User: What is the target, and where does the minibinder sit on it?

Target: MTTDQTRTLSVDGMSCDHCAQSVAEALEGVDGVSQATVDLDAAEATVSLDGNVSHSQLANAVDEAGYEVPA

Starting binder: SAEVRYLLNLIERLVREMERSEVGREVRRSIERELGGFGGDVSEEDLARAMHDLRELLARESSEENREFLKAVIKLLIRIPRIVREERAAAAQ

Structure prediction before any mutation:
């Protein structure tokens, strides 16, 4: 049994595969995020965490990439 | 739809406020290229290309003021496909 943490965020503004890749790359750039995957159809991003990362840090990374995390 | 026209008008006003800057002129060129301007019918594909262009500008921009402008325009553009989908869903009931 792993103790890996995962977290899912809703992401608005993704309309294509390039958008999903951009969001994943932005999230992976956050310190404490080891991997990010994006489900374009569900409008969700799932991150794997290996450190303490706040929702605000993740939401800010998405915002800085030009997408939106609904409140 | 009136809501889409309203959002396009807001975007035009934001772009006009930044017209003296290089970033504002680049955004206007992208919207003219991808959407045909601020008053036309827009497809989701055209909107996706416009947002991609603006996100590329955002990635290269270091000025906080310019970044906030780009994000504001992108956030308005994001709302348009949602409105179109919601209107189509409501009409199907």
């Amino acid at each position: 049994m792993t103790t890996d943490q995962t977290r899912t965020l809703s992401v608005d503004g993704m309309s294509c595969d390039h958008c999903a890749q951009s969001v994943a790359e932005a999230l992976e750039g956050v310190d404490g995020v080891s991997q990010a995957t994006v489900d374009l159809d569900a409008a969700e991003a799932t991150v794997s965490l290996d450190g303490n990362v706040s929702h605000s840090q993740l939401a800010n990374a998405v915002d800085e990439a030009g997408y939106e995390v609904p409140a | 739809s009136a809501e889409v026209r309203y959002l396009l008008n807001l975007i035009e006003r934001l772009v006009r406020e930044m017209e003296r800057s290089e970033v504002g002129r680049e955004v206007r060129r992208s919207i003219e290229r991808e959407l045909g301007g601020f008053g036309g019918d827009v497809s989701e594909e055209d909107l996706a290309r416009a947002m991609h262009d603006l996100r590329e500008l955002l990635a290269r921009e270091s000025s906080e003021e310019n970044r906030e402008f780009l994000k504001a325009v992108i956030k308005l553009l994001i709302r348009i496909p949602r409105i179109v989908r919601e209107e189509r869903a409501a009409a199907a009931q």

Expert: It is a copper ion binding protein, or possibly one domain of it. The site spans the loop from Asp12 to Cys16, the helical Cys19, and a stretch from Asp63 to Glu68 that passes from helix into loop. It offers acidic side chains and two glycines, Gly13 and Gly66, with accessible backbone. All structures and outcomes here are model predictions, untested by experiment.

The binder starts with Arg55 reaching from helix 3 to both glycines, while helix 4 presents basic residues and two isoleucines to the site. Each candidate is compared with the parent, the best design so far.

User: What happens with R13N? The binder's Arg13, in helix 1, has no steady contact with the target.

Expert: The modelled interaction is about the same, so the parent stays. Asn13 makes no steady contact either, which probably explains the indifference.

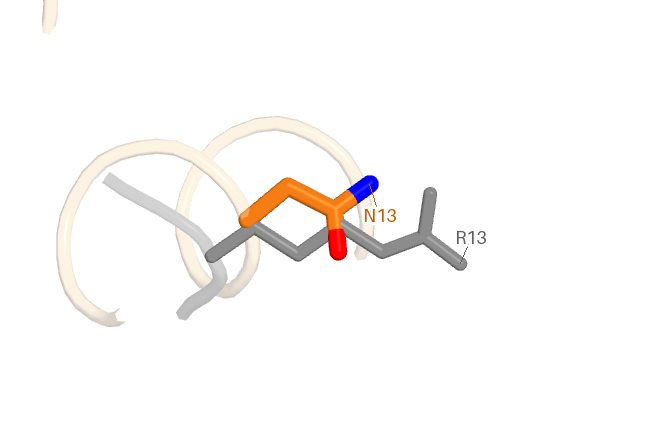
R13N has no target residue close enough to draw; in these close-ups the old side chain is gray, the new one orange and the target's residues blue. The close-ups each come from a single predicted structure, whose polar contacts are dashed; the discussion ignores those that don't recur across predictions.

User: And A48S, in helix 3, where the alanine just grazes the target's Ser15?

Expert: It is level by the score and is not kept. Ser48 hydrogen-bonds to that serine, but the binder's Ile78 loses its packing on the target's Asp12. The gain and loss may cancel.

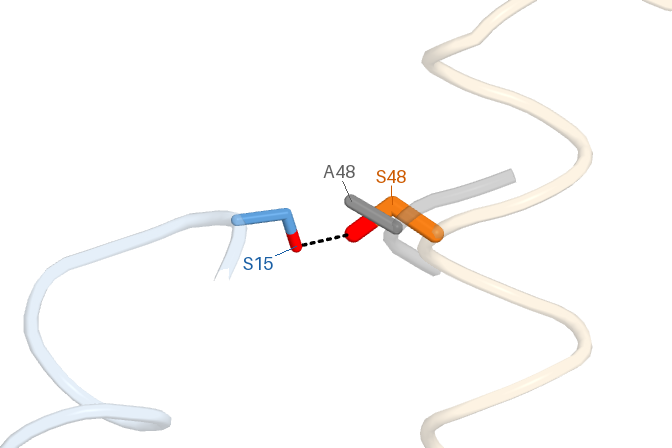
A48S is shown with the target's Ser15.

User: What about A59K/P81W? Neither Ala59 in helix 3 nor Pro81 in helix 4 touches the target steadily.

Expert: The pair is predicted to improve binding greatly, and this candidate becomes the parent. Trp81 packs on the target's Gly13, Met14 and Ser15, while Lys59 only brushes its Ser22. The binder's Lys75 also gains packing on the target's Glu68. A broad ring covering the loop is a plausible cause, and removing proline may steady the helix, but neither swap is tested alone.

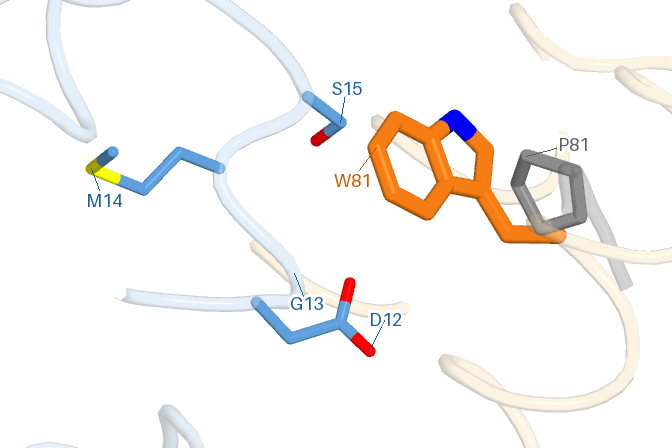
P81W is shown with the target's Asp12, Gly13, Met14 and Ser15.

User: How does R67Y/K71H fare?

Expert: In helix 4, Arg67 binds the target's Glu64 through a salt bridge and a backbone hydrogen bond, and Lys71 packs and forms salt bridges with both Asp63 and Glu64 there. With the swaps, the modelled interaction gets much weaker. Tyr67 keeps the backbone bond, His71 packs on and hydrogen-bonds to the target's Asp63, and Lys75 gains a salt bridge to the target's Glu68. The original bridges vanish, though, suggesting that hydrogen bonds cannot replace positive charge at this acidic patch.

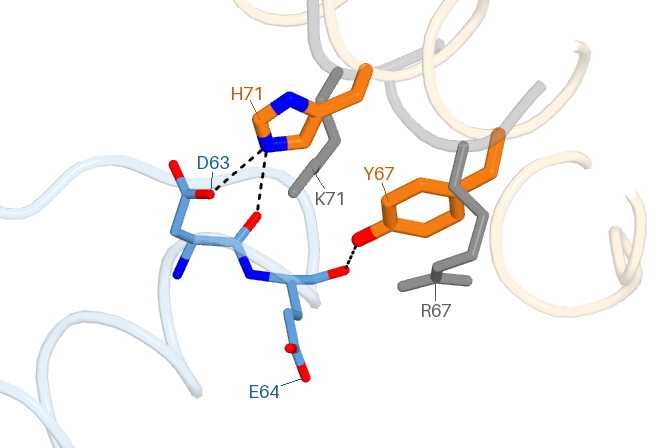
R67Y/K71H is shown with the target's Asp63 and Glu64.

User: Take K75P/W81M. Lys75 pairs with the target's Asp63 and packs on its Glu68, and Trp81 covers its Gly13 to Ser15.

Expert: That candidate is far inferior by the score, with no reliable placement on the target. Proline removes a charge and tends to disrupt helices, while methionine lacks tryptophan's flat face. Either could be responsible.

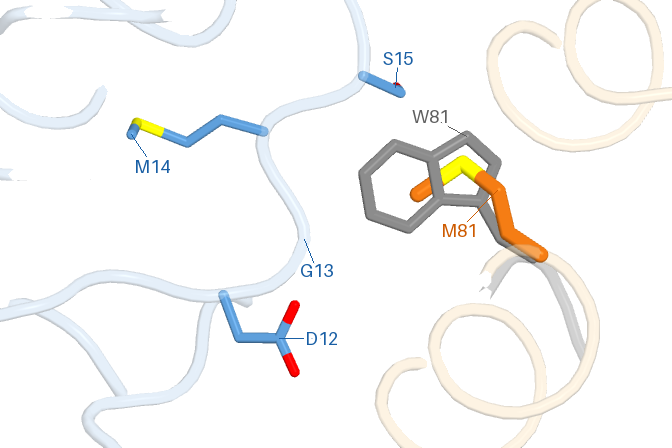
W81M, laid onto the parent's pose, is shown with the target's Asp12, Gly13, Met14 and Ser15.

User: What does M51Q do? This helix 3 methionine makes only glancing contact with the target's Ser15.

Expert: It is predicted to impair binding, so the parent stands. Gln51 gains a hydrogen bond to that serine, so the contacts do not explain the result. Perhaps burying a polar amide costs more than the bond returns.

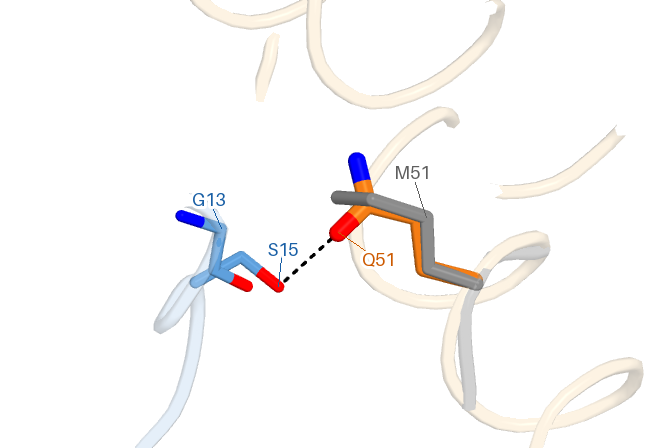
M51Q is shown with the target's Gly13 and Ser15.

User: And its neighbor, with A50L? Ala50 has no lasting target contact.

Expert: Predicted binding is essentially unchanged, and the swap is left behind. Leu50 finds no partner on the target either, so the added bulk apparently contributes nothing.

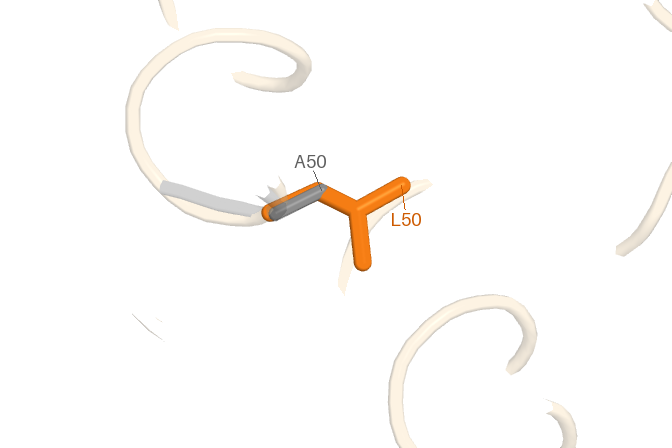
A50L is shown, with no target residue near enough to draw.

User: What comes of R55M/L58Y/I78V?

Expert: Arg55 hydrogen-bonds to the backbone of the target's Gly13 and Gly66 and packs on its Gly66 and Tyr67. Leu58, also in helix 3, skims the target's Glu64 to Gly66, and Ile78 in helix 4 rests on its Asp12, Gly13, Tyr67 and Glu68. Replacing all three makes the modelled interaction far weaker, and no dependable pose emerges. Methionine cannot supply arginine's hydrogen bonds, tyrosine may crowd the interface and valine has less reach, but their effects cannot be separated.

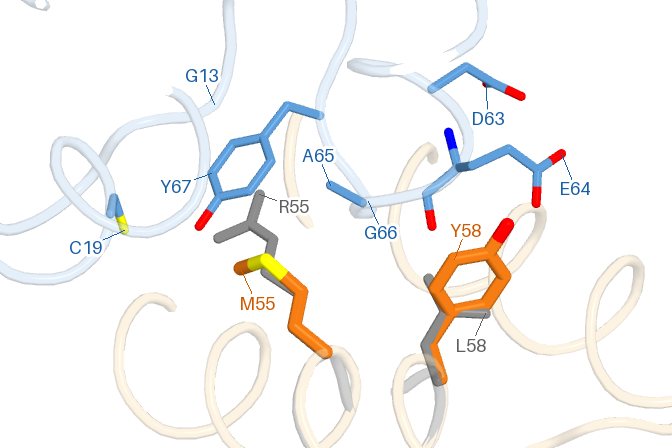
R55M/L58Y, laid onto the parent's pose, is shown with the target's Gly13, Cys19 and Asp63 to Tyr67.

User: Consider L58T/K71A/I74V. Leu58 lightly touches the target's Glu64 to Gly66, Lys71 bridges its Asp63 and Glu64, and Ile74 packs on its Gly66.

Expert: These swaps are predicted to impair binding severely, leaving the binder's position uncertain. All three side chains shrink and one loses its charge, which probably strips both packing and electrostatic attraction from this stretch of the target.

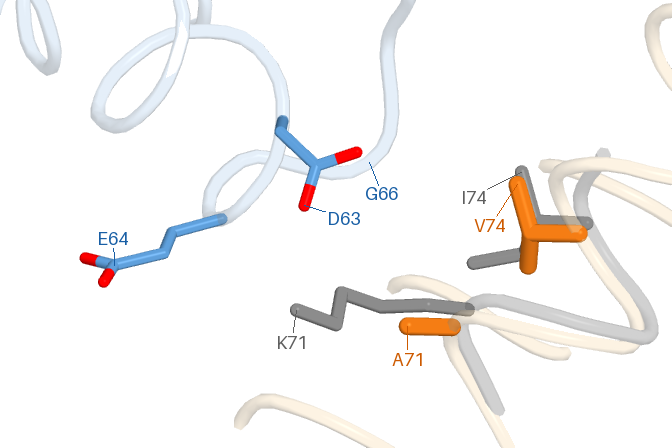
K71A/I74V is shown with the target's Asp63, Glu64 and Gly66.

User: What about I78L alone? The isoleucine contacts the target's Asp12, Gly13, Tyr67 and Glu68.

Expert: By the score it is far inferior. Leu78 keeps only the target's Gly13. Although Leu58 gains packing on the target's Ala65, Arg55 stops packing on its Gly66, and Trp81 loses its Gly13 and Met14. Leucine is the same size but branches farther from the backbone, so shape appears to matter here, even for how neighboring side chains sit.

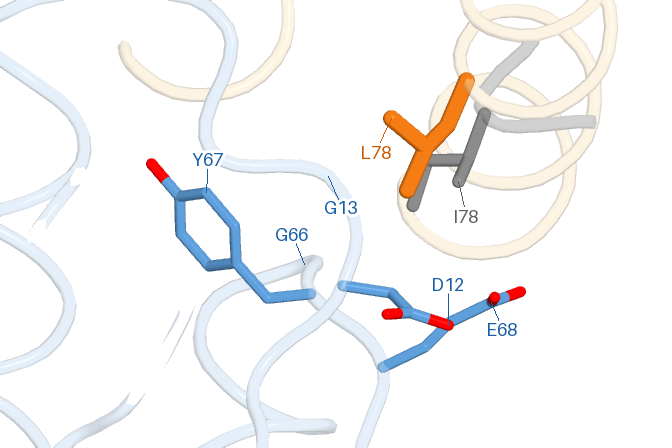
I78L is shown with the target's Asp12, Gly13, Gly66, Tyr67 and Glu68.

User: How does A48S fare on the present parent, where Ala48 still only grazes the target's Ser15?

Expert: The modelled interaction gets stronger, and Ser48 is carried forward. Its hydroxyl makes the same hydrogen bond as before. Trp81 now lies against the target's Ser15 too and may help hold that loop in place, though the contacts do not settle it. A swap's value can depend on the rest of the design.

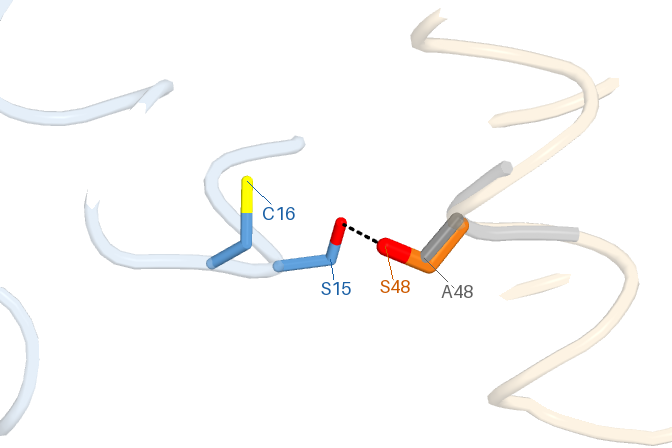
A48S is shown with the target's Ser15 and Cys16.

User: And I78H/W81N/R82Y, all in helix 4?

Expert: In this parent, Ile78 packs on the target's Asp12 and Gly13, Trp81 lies along its Gly13 to Ser15, and Arg82 packs and forms a salt bridge with its Asp12. The candidate is predicted to impair binding heavily and has no trustworthy pose. Two hydrophobic side chains turn polar and a charge disappears, probably undoing the hold on this loop.

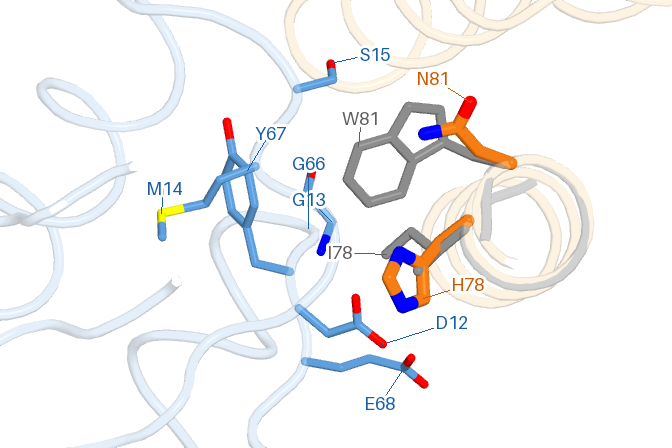
I78H/W81N, laid onto the parent's pose, is shown with the target's Asp12 to Ser15 and Gly66 to Glu68.

User: What of S48N/L58A/K75R? Ser48 bonds to the target's Ser15, Leu58 brushes its Glu64 to Gly66, and Lys75 engages its Asp63 and Glu68.

Expert: The modelled interaction weakens sharply. Asn48 packs on the target's Ser15 without the hydrogen bond, Ala58 loses contact, and Arg75 keeps only the salt bridge. Ile78 and Trp81 pick up the target's Glu68 and Asp12 respectively, but Arg67 loses its backbone bond, Lys71 its packing on the target's Asp63, and Ile78 its packing on the target's Gly13. The whole fit seems to shift, with no single swap clearly responsible.

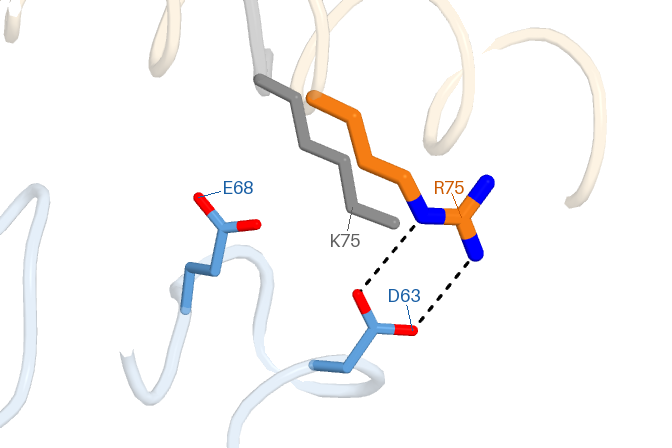
K75R is shown with the target's Asp63 and Glu68.

User: What happens with I31V/R49D/E87R? These sit in helices 2, 3 and 4, and none has a steady target contact.

Expert: This candidate is superior by the score and becomes the parent. None of the new residues touches the target steadily, so direct contacts offer no explanation. Net charge is unchanged, but its redistribution or altered internal packing might help.

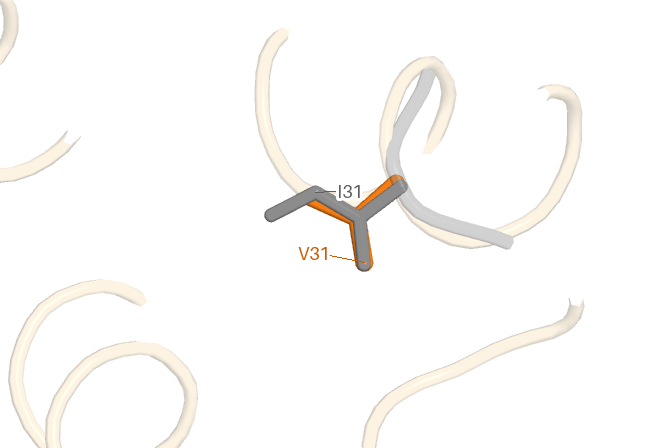
I31V is shown, with no target residue within drawing range.

User: And R55K/R67Q/I78D? Arg55 binds the backbone of both target glycines, Arg67 holds the target's Glu64, and Ile78 now packs on its Gly13 and Glu68.

Expert: The set is predicted to impair binding greatly, and the model cannot place the binder with confidence. Lysine lacks arginine's broad array of hydrogen-bond donors, glutamine cannot form a salt bridge, and aspartate brings negative charge to an acidic surface. All could contribute.

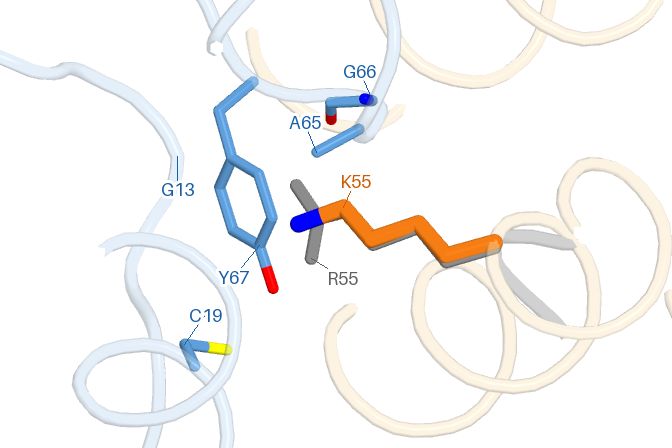
R55K, laid onto the parent's pose, is shown with the target's Gly13, Cys19, Ala65, Gly66 and Tyr67.

User: How about R55F/K75R? Besides its backbone bonds, Arg55 packs on the target's Gly66 and Tyr67, while Lys75 contacts its Asp63 and Glu68.

Expert: The modelled interaction gets much weaker, with no convincing pose. Phenylalanine can pack but cannot donate those hydrogen bonds. That is a likely cause, although Arg75 also appears in an earlier inferior candidate and may share the blame.

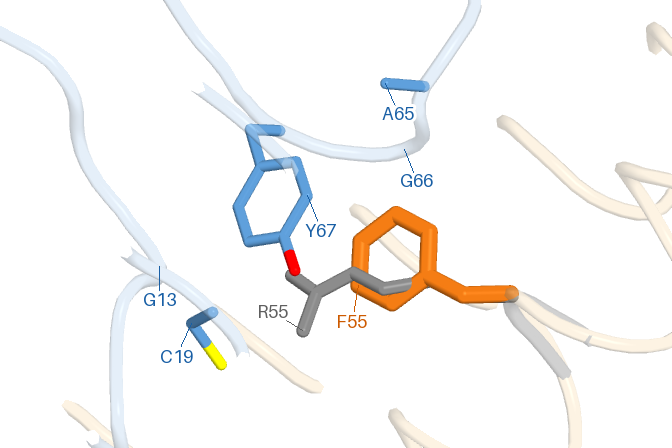
R55F, laid onto the parent's pose, is shown with the target's Gly13, Cys19, Ala65, Gly66 and Tyr67.

User: What does R82K do? Arg82 packs against the target's Asp12 and pairs with its charge.

Expert: It roughly ties by the score, so the parent keeps arginine. Lys82 retains the salt bridge without the packing, and Leu58 gains packing on the target's Ala65. Either positive side chain seems adequate here.

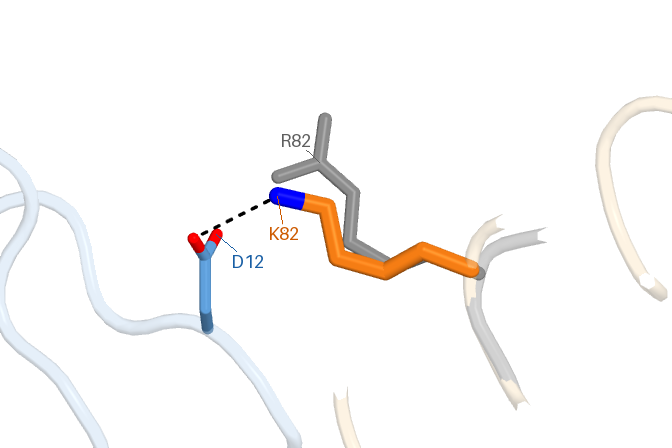
R82K is shown with the target's Asp12.

User: And R55H/R79E? Arg55 links the two target glycines, and Arg79, in helix 4, forms a salt bridge with the target's Glu68 in this parent.

Expert: The candidate is far inferior by the score. His55 still packs on the target's Gly66 and Tyr67 and hydrogen-bonds to both, but misses its Gly13. Glu79 makes no steady contact. Elsewhere, Leu58 gains packing and Lys59 a hydrogen bond, while Lys71 and Arg82 lose packing. Histidine is probably too short to span both loops, and the target's Glu68 may repel the new glutamate.

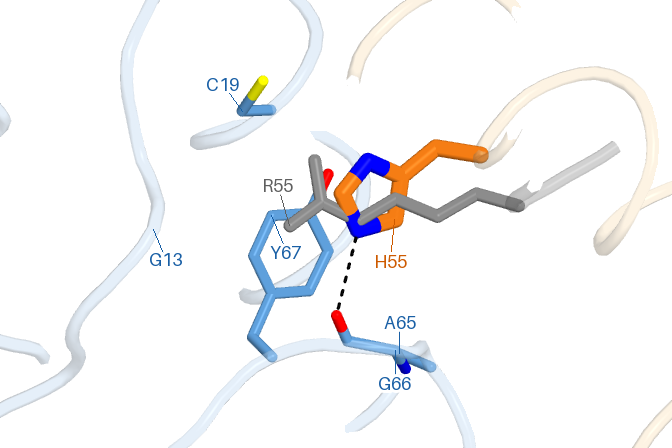
R55H is shown with the target's Gly13, Cys19, Ala65, Gly66 and Tyr67.

User: What about R55Y/R67H/I78L? The old residues hold the target's glycine backbones, its Glu64, and its Gly13 and Glu68, respectively.

Expert: Together they are predicted to impair binding drastically, and no reliable arrangement appears. Leucine at 78 is already costly alone in an earlier parent, and replacing both arginines probably removes further hydrogen bonds and a salt bridge.

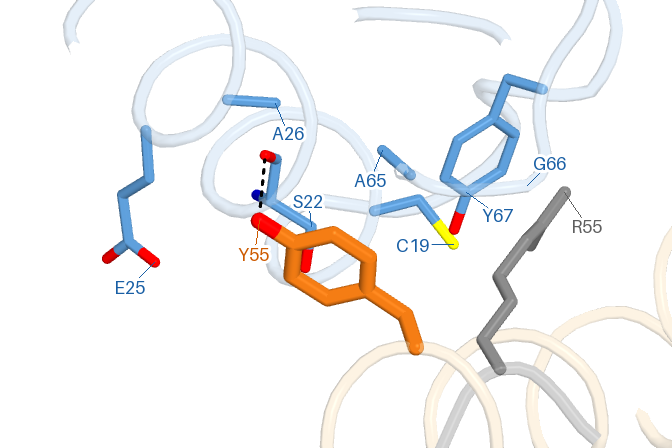
R55Y, laid onto the parent's pose, is shown with the target's Cys19, Ser22, Glu25, Ala26 and Ala65 to Tyr67.

User: Which design comes out best overall?

Expert: The one carrying I31V/A48S/R49D/A59K/P81W/E87R. It is far superior to the start by the score, and its interface is predicted with confidence.

Final binder: SAEVRYLLNLIERLVREMERSEVGREVRRSVERELGGFGGDVSEEDLSDAMHDLRELLKRESSEENREFLKAVIKLLIRIWRIVRERRAAAAQ

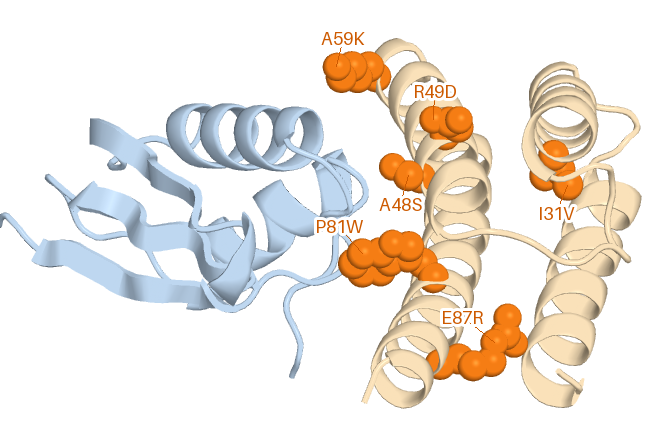
The final complex shows the target in pale blue, the binder in pale orange and the side chains that differ from the start as orange spheres.

User: So what does this target want from a binder?

Expert: The predictions favor a close fit over its two glycines, flanked by positive charge. On the binder, that means arginine at 55 to reach both backbones, isoleucine at 74 against the target's Gly66, and isoleucine at 78 against its Gly13 and Glu68. Tryptophan at 81 covers the target's Gly13 to Ser15, and with it present, serine at 48 adds a useful hydrogen bond.

The binder's Arg67, Lys71, Lys75 and Arg79 complement the target's Asp63, Glu64 and Glu68, and either arginine or lysine at 82 suits its Asp12. Most of these preferences rest on combined swaps, with single-swap evidence only at 48, 78 and 82 among these positions.

The predictions argue against replacing Arg55, removing or reversing the positive charges, shrinking the packing residues or putting proline within helix 4. They also disfavor glutamine at 51 despite its hydrogen bond, and leucine at 78 despite its resemblance to isoleucine.